# Reshaping a nanobody against a uracil-DNA glycosylase-like protein

The starting design is a 117-residue nanobody against a uracil-DNA glycosylase-like domain-containing protein from Pseudomonadota. All structures and binding outcomes here are computed, and none is measured.

Target: MVHIYSFNPVSNADARILILGSMPGKKSLEQNQYYAHPSNVFWKLMGELINAHPHLPYAQRLEILKTSGIALWDVLAACERGESSLDSNIKEEAANNFAEFFAQHPHITQVFFNGSKAEQCFKKFVVDKQTLPSLELHRLPSTSPAHAGMRYADKLKAWRAALIP

Starting nanobody: DVQLVESGGGVVQPGGSLRLSCVASGYTGRFFLMGWYRQAPGKEREKVAHITILGLAKYADSAKGRFTISRDESKNTVYLQMNSLRPEDTAAYYCRADITANSDAYWGQGTLVTVSS

Co-folded model of the target and the binder:
């Protein structure tokens, strides 16, 4: 069993939108970067939607996100992961402190879940467990390579419709 | 060969309004930032407002409450609605566009705004 910890949020106080995953994947933890797996299309989408192109240095991509009004985080603060399967034994106290986060980011009105697992974790461990402001909650198709059933063009259409009004 | 062309400048009385437009051409993508700067005679160029690719607008203190920046992605155009104009708003107004947050800026030729009785 390996204990893993999620990253600090990427944000500034002006953020309007929060994008949430459930927990960083193995490649992201190894590289200490959000969505680092080469087959994860998150940065390909951000390149097309906000010019945070995958070829740019990671720090520059983060600055483009923050300047655009996007915050990044994950729902879960910590979990245990087995080597042979992706299985999670997460207690309620293992979720990140969203009440505190939203207090520090008063302009966030929309939360977009990167895939259904992030949404499920948020509903299970955060909603009705923490005092939250009024938020619009939306699920987007996962950028993970594990969810390859949707064509890239359809993922782009969904993410564009959500992020660019 | 990105080109930015401003329009909408002119002469207006104090308390009046003008709407500036800037049309960008020569780039098929979307600009990360578009904005307005101004330069009065003998002064340094200063930011008035900018708007990001996702619609987050920011204003200089001198513009807050009076000016509104907006963009129309279908026309690759940025606007500055200027209300309650004052003589100190007299300046050449320049459009700026950045492809990324750290790219070189592209500038228009400017449009003159004169506020006088």

Numbering runs sequentially along each chain, without an antibody scheme. The nanobody's CDR2 loop lies across the target's Ile50, Ser68, Ile70 and Arg16, with a salt bridge to Asp14. CDR1 rests on the helix carrying Ile64 and Thr67, while CDR1 and CDR3 both form backbone hydrogen bonds to the target's Asn51.

Each candidate modifies the best design so far, called the template, and is compared with it. Replacements are always in the nanobody.

## 1. Position 55

Q: Is the candidate with arginine in place of Gly55 going to bind worse?

A: No, about equally, by prediction. This CDR2 glycine grazes the target's Arg16, and arginine merely brushes Pro165, finding no charged partner. The nanobody's Asn102 also loses contact with the target's Gln60. The template stays.

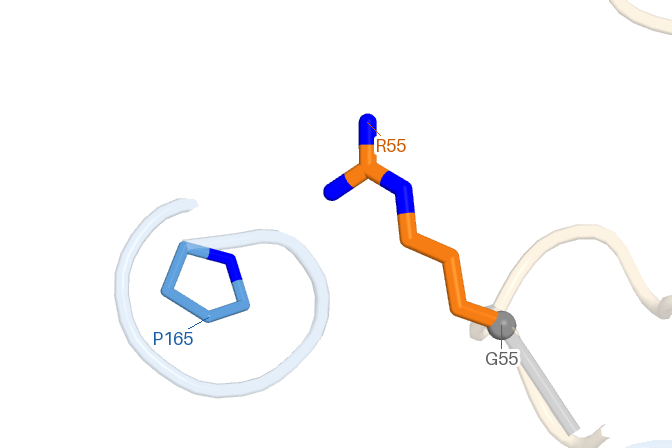
Arginine in place of Gly55 near Pro165, with the old side chain gray, the new one orange and target residues blue. The close-ups each come from a single predicted structure, whose polar contacts are dashed; the text counts only contacts that most of the models share.

## 2. Position 101

Q: Does proline in place of Ala101 disrupt association with the target?

A: No, the prediction favors association. Alanine in CDR3 hardly reaches the target's Ile64, whereas proline packs against it. The ring probably supplies useful nonpolar surface and may stiffen the loop. This becomes the template.

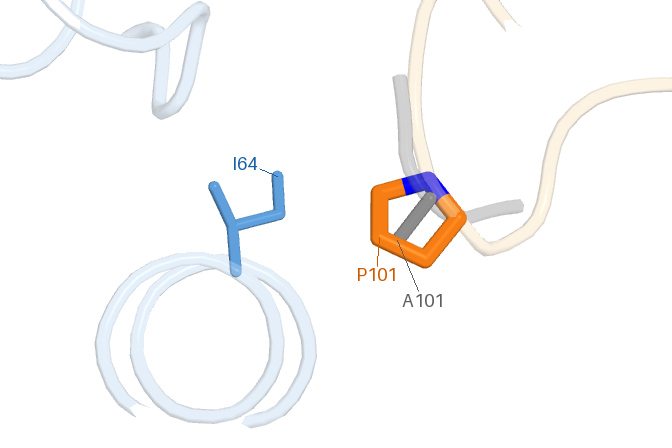
Proline in place of Ala101, with the target's Ile64.

## 3. Positions 55 and 100

Q: Do asparagine in place of Gly55 and valine in place of Thr100 strengthen binding?

A: Yes, stronger binding is predicted. Position 55 has no lasting contact before or after. Valine trades threonine's hydroxyl for a methyl and shifts from the target's Ile64 to its Leu56 and Gln60. Neither replacement can be credited alone, and both carry forward.

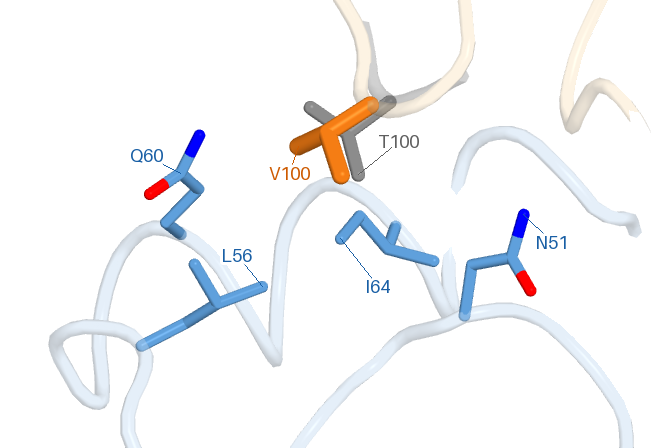
Valine in place of Thr100, with the target's Asn51, Leu56, Gln60 and Ile64.

## 4. Position 58

Q: Will tyrosine in place of Lys58 make binding worse?

A: No, it is expected to improve. The salt bridge to the target's Asp14 gives way to a hydrogen bond with that residue's backbone, plus packing on Asp14 and Arg16. A broad ring with a polar tip seems to suit this loop.

Nearby, the nanobody's Thr52 gains a hydrogen bond to the target's Ser68 backbone, Leu54 reaches Leu163, and Leu56 reaches Gly69. Thr52 leaves the target's Thr67, and Val100 leaves the target's Leu56. Tyr58 joins the template.

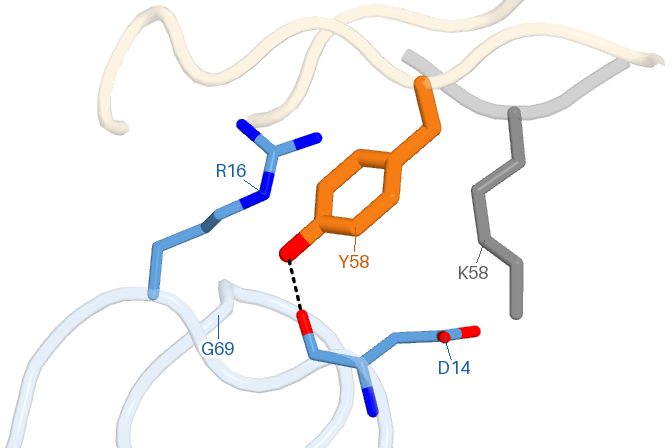
Tyrosine in place of Lys58, with the target's Asp14, Arg16 and Gly69.

## 5. Positions 57 and 58

Q: Do tyrosine in place of Ala57 and asparagine in place of Tyr58 disrupt association?

A: Yes, severely in the prediction. Position 57 loses its backbone hydrogen bond to the target's Arg16, and the shorter Asn58 only skims Asp14. The nanobody's Thr52 loses its bond to Ser68 too. A new hydrogen bond from its Ser103 to the target's Gln60 apparently cannot compensate. Neither replacement is kept.

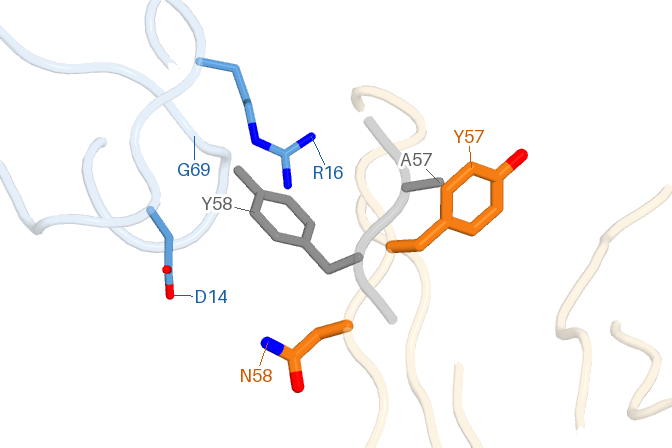
Tyrosine in place of Ala57 and asparagine in place of Tyr58, with the target's Asp14, Arg16 and Gly69.

## 6. Positions 30 and 54

Q: Do glutamine in place of Arg30 and phenylalanine in place of Leu54 tighten binding?

A: No, predicted binding weakens greatly, and no reliable pose emerges. In the template, Arg30 hydrogen-bonds to the target's Leu49 and Asn51, while Leu54 nestles among Ile50, Ser68, Ile70, Leu163 and Ile164. Glutamine may be too short or phenylalanine too bulky. The template stands.

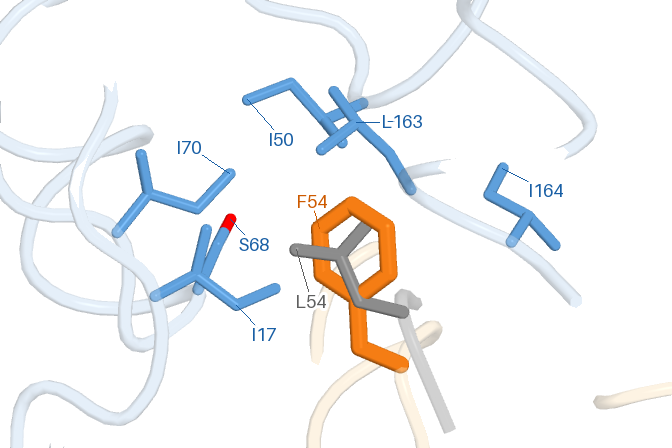
Phenylalanine in place of Leu54, with the target's Ile17, Ile50, Ser68, Ile70, Leu163 and Ile164.

## 7. Positions 32 and 56

Q: Is binding going to be worse with leucine in place of Phe32 and asparagine in place of Leu56?

A: Yes, far worse by prediction, with the nanobody's position uncertain. Phe32 normally covers the target's Ile64, Thr67 and Ser68, and the nanobody's Leu56 lies against Arg16 and Gly69. One contact shrinks and the other turns polar, so either could be responsible. The pair is dropped.

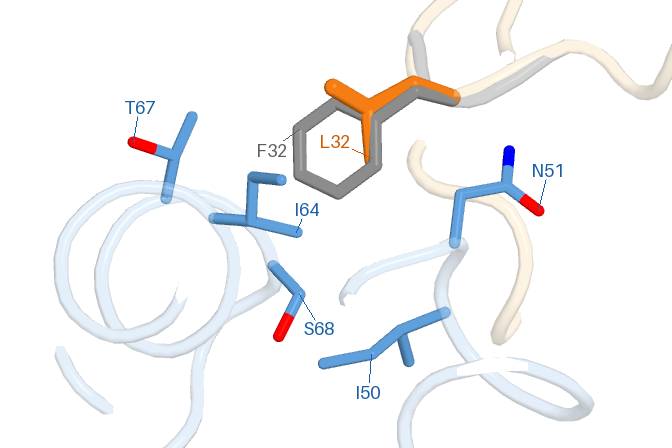
Leucine in place of Phe32, overlaid on the earlier pose, with the target's Ile50, Asn51, Ile64, Thr67 and Ser68.

## 8. Positions 32 and 33

Q: Do tyrosine in place of Phe32 and methionine in place of Leu33 disrupt association?

A: Yes, the modelled association suffers. Tyrosine keeps packing on the target's Ile64 and Thr67 and adds a hydrogen bond to Thr67, but loses Ser68. Methionine gives up leucine's faint touch on Thr67. The extra bond may not repay the lost packing, and the template is retained.

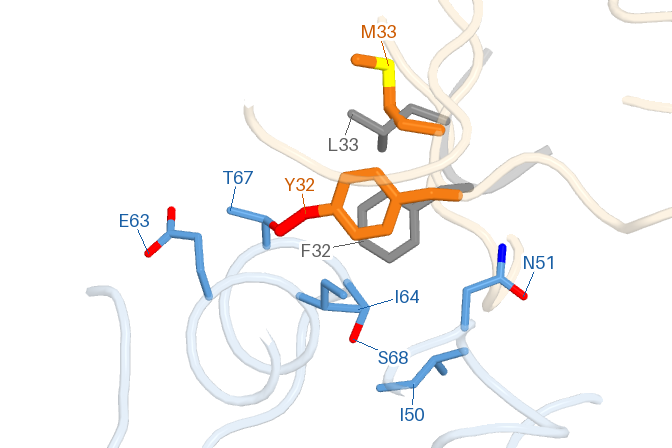
Tyrosine in place of Phe32 and methionine in place of Leu33, with the target's Ile50, Asn51, Glu63, Ile64, Thr67 and Ser68.

## 9. Position 56

Q: Does glycine in place of Leu56 bring stronger binding?

A: No, much weaker binding is predicted. Leucine's packing on the target's Arg16 and Gly69 dwindles to a glancing contact with Arg16, and the nanobody's Thr52 loses its bond to Ser68. Leucine probably both covers the target and steadies CDR2, and it stays.

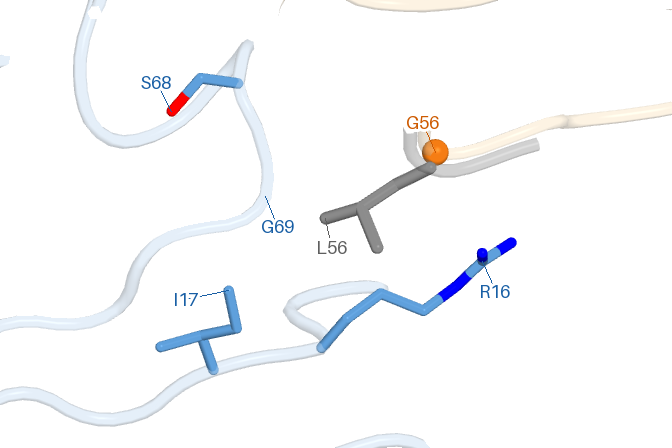
Glycine in place of Leu56, with the target's Arg16, Ile17, Ser68 and Gly69.

## 10. Position 30

Q: Is the candidate with leucine in place of Arg30 going to bind worse?

A: Yes, it is predicted to. Arginine bonds to the backbone of the target's Leu49 and, through its own backbone, to Asn51. Leucine's side chain cannot donate a hydrogen bond, and only a slight touch on Asn51 survives. Arg30 remains.

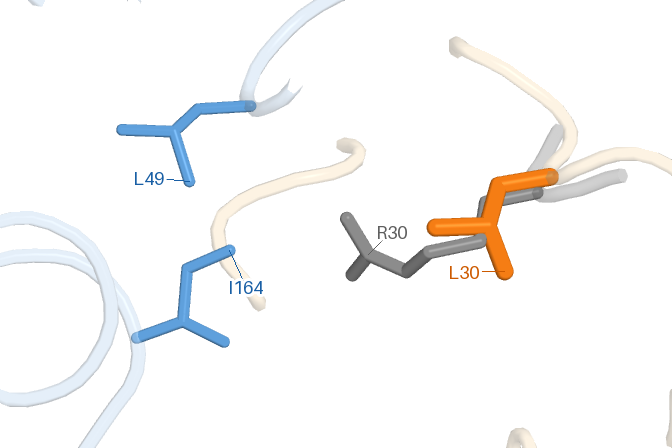
Leucine in place of Arg30, with the target's Leu49 and Ile164.

## 11. Position 52

Q: Does aspartate in place of Thr52 disrupt association?

A: Yes, the predicted disruption is large, leaving no trustworthy pose. Threonine packs on the target's Ser68 and hydrogen-bonds to its backbone. Aspartate cannot donate as a hydroxyl does, and its charge is probably costly to bury. The template is unchanged.

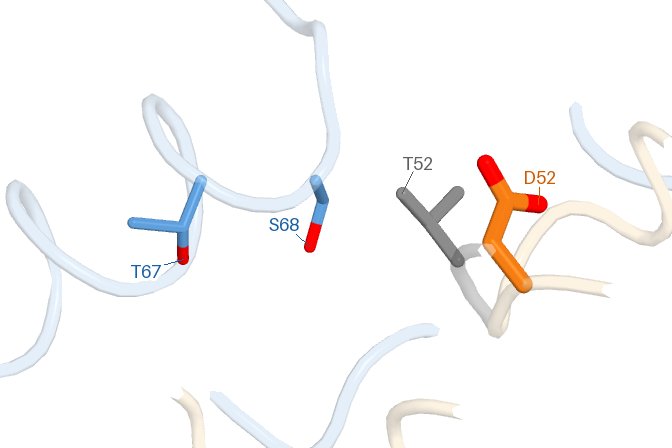
Aspartate in place of Thr52, with the target's Thr67 and Ser68.

## 12. Positions 32 and 100

Q: Do leucine in place of Phe32 and alanine in place of Val100 strengthen binding?

A: Yes, computed binding is stronger. Leucine preserves the packing on the target's Ile64, Thr67 and Ser68, while neither valine nor alanine holds a steady contact. The nanobody's Leu33 now packs on Thr67, and Pro101 on Glu63. Smaller side chains may let the loops settle closer, though their contributions cannot be separated.

Both enter the template. Since Leu32 is tolerated here, Asn56 becomes the likelier cause of candidate 7's decline.

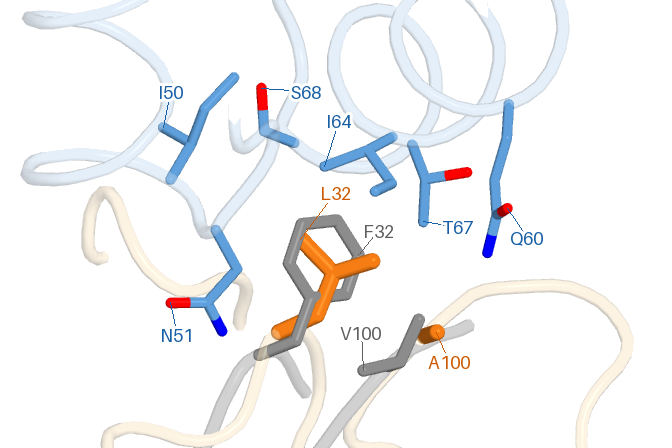
Leucine in place of Phe32 and alanine in place of Val100, with the target's Ile50, Asn51, Gln60, Ile64, Thr67 and Ser68.

## 13. Position 54

Q: Will tyrosine in place of Leu54 make binding worse?

A: Yes, much worse in the model, which cannot place the nanobody with confidence. Leucine fits a largely nonpolar hollow lined by the target's Ile50, Ile70, Leu163 and Ile164. Together with candidate 6, this suggests that an aromatic ring fits poorly. Leu54 stays.

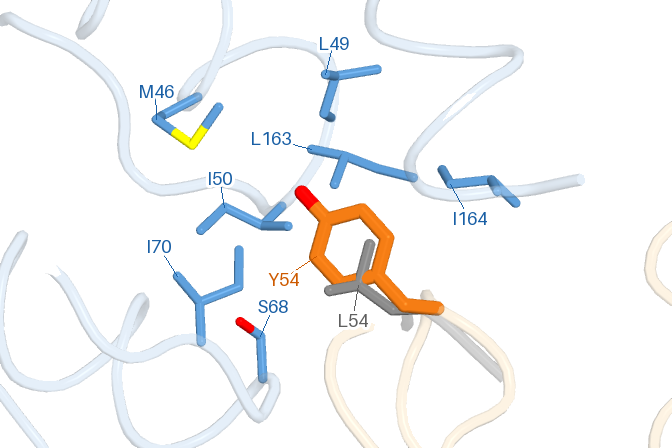
Tyrosine in place of Leu54, overlaid on the earlier pose, with the target's Met46, Leu49, Ile50, Ser68, Ile70, Leu163 and Ile164.

## 14. Positions 53 and 56

Q: Do tyrosine in place of Ile53 and aspartate in place of Leu56 disrupt association?

A: Yes, predicted association falls sharply, and the pose is unresolved. Tyrosine may crowd the target's Ile50, where isoleucine packs. Aspartate could in principle pair with the target's Arg16, but it removes leucine's nonpolar cover there. The effects are confounded, and both are discarded.

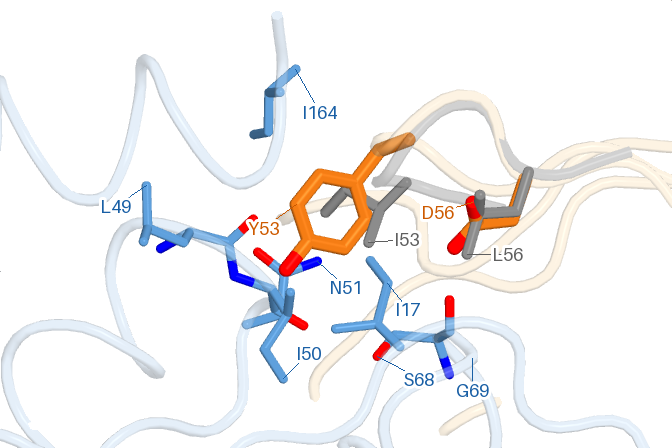
Tyrosine in place of Ile53 and aspartate in place of Leu56, overlaid on the earlier pose, with the target's Ile17, Leu49, Ile50, Asn51, Ser68, Gly69 and Ile164.

## 15. Position 58

Q: Does lysine in place of Tyr58 bring stronger binding?

A: No, binding is expected to weaken greatly, and no dependable pose appears. The ring that packs on the target's Asp14 and Arg16 is gone. Lysine forms a salt bridge in the starting design, so contacts alone do not explain a fall this steep. Tyr58 is kept.

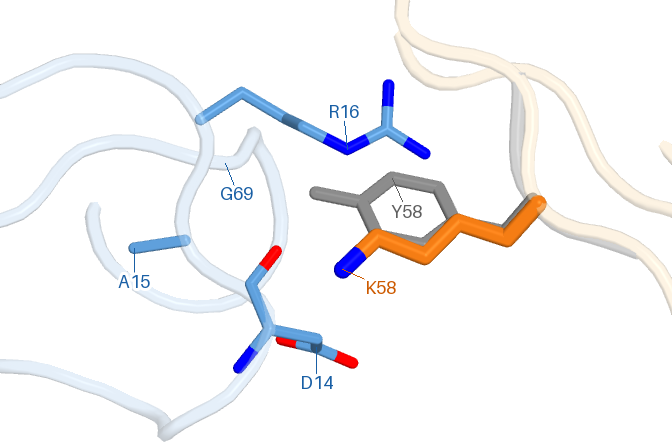
Lysine in place of Tyr58, overlaid on the earlier pose, with the target's Asp14, Ala15, Arg16 and Gly69.

## 16. Position 100

Q: Is the candidate with leucine in place of Ala100 going to bind worse?

A: Yes, by prediction. Leucine packs on the target's Ile64, whereas alanine has no lasting contact. That gain does not explain the decline, though extra bulk might strain CDR3. Ala100 remains.

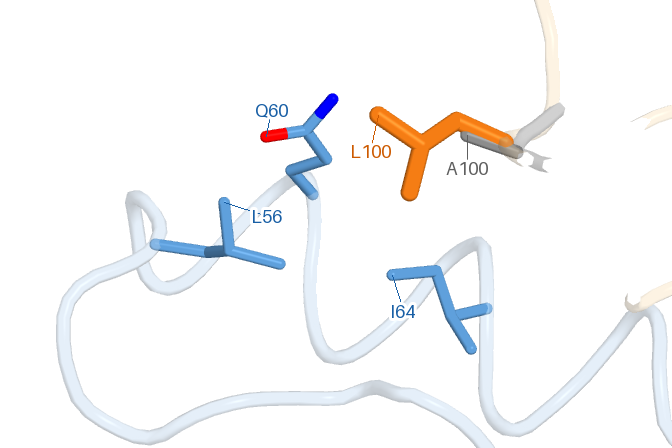
Leucine in place of Ala100, with the target's Leu56, Gln60 and Ile64.

## 17. Position 58

Q: Does alanine in place of Tyr58 disrupt association?

A: Yes, heavily in the computed result. Alanine retains neither the hydrogen bond to the target's Asp14 backbone nor the packing on Asp14 and Arg16. A methyl group seems too short to reach this loop. The template holds.

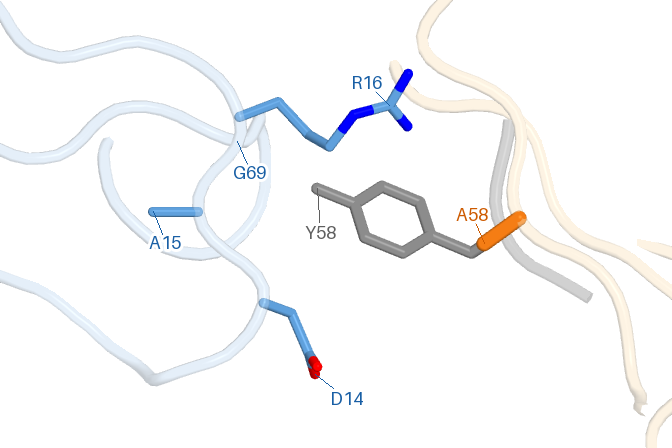
Alanine in place of Tyr58, with the target's Asp14, Ala15, Arg16 and Gly69.

## 18. Positions 53 and 54

Q: Do serine in place of Ile53 and aspartate in place of Leu54 tighten binding?

A: No, predicted binding is far weaker, with no convincing placement. Both original residues pack on the target's Ile50, and Leu54 fills the adjoining hollow. Polar and charged groups probably shed water there for little return. Neither is adopted.

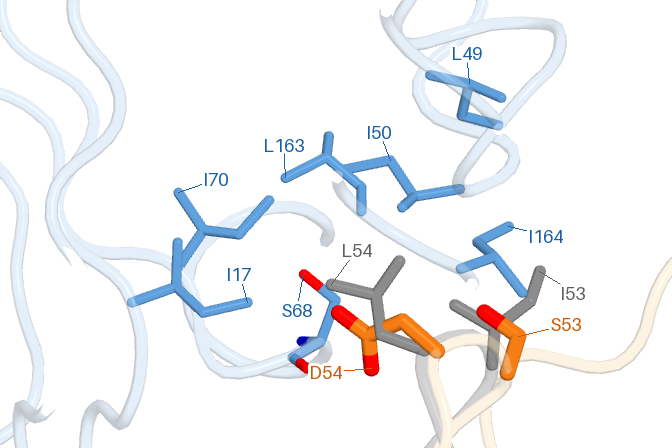
Serine in place of Ile53 and aspartate in place of Leu54, overlaid on the earlier pose, with the target's Ile17, Leu49, Ile50, Ser68, Ile70, Leu163 and Ile164.

## What this target wants

The best design is candidate 12, which differs from the start by Leu32, Asn55, Tyr58, Ala100 and Pro101. It is predicted to bind far better, with a confidently modelled interface.

Final nanobody: DVQLVESGGGVVQPGGSLRLSCVASGYTGRFLLMGWYRQAPGKEREKVAHITILNLAYYADSAKGRFTISRDESKNTVYLQMNSLRPEDTAAYYCRADIAPNSDAYWGQGTLVTVSS

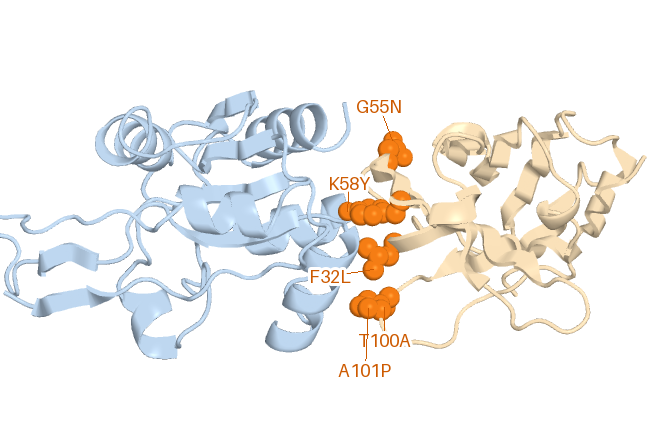
The final complex, with the target pale blue, the nanobody pale orange and side chains that differ from the start as orange spheres.

The predictions favor an interface carried by CDR2. Aliphatic Ile53 and Leu54 cover the patch around the target's Ile50, and Leu56 lies against Arg16 and Gly69. Thr52 offers a small hydroxyl-bearing side chain to Ser68, Ala57 bonds through its backbone to Arg16, and Tyr58 combines ring packing with a hydrogen bond at Asp14.

In the other loops, they favor Arg30 as a long donor toward the target's Leu49, and nonpolar Leu32, Leu33 and Pro101 along the helix bearing Glu63, Ile64 and Thr67. Position 100 does best small in this setting.

They disfavor aromatic rings at 54, aspartate at 52, glycine or polar residues at 56, leucine at 30 or 100, and giving up the tyrosine at 58.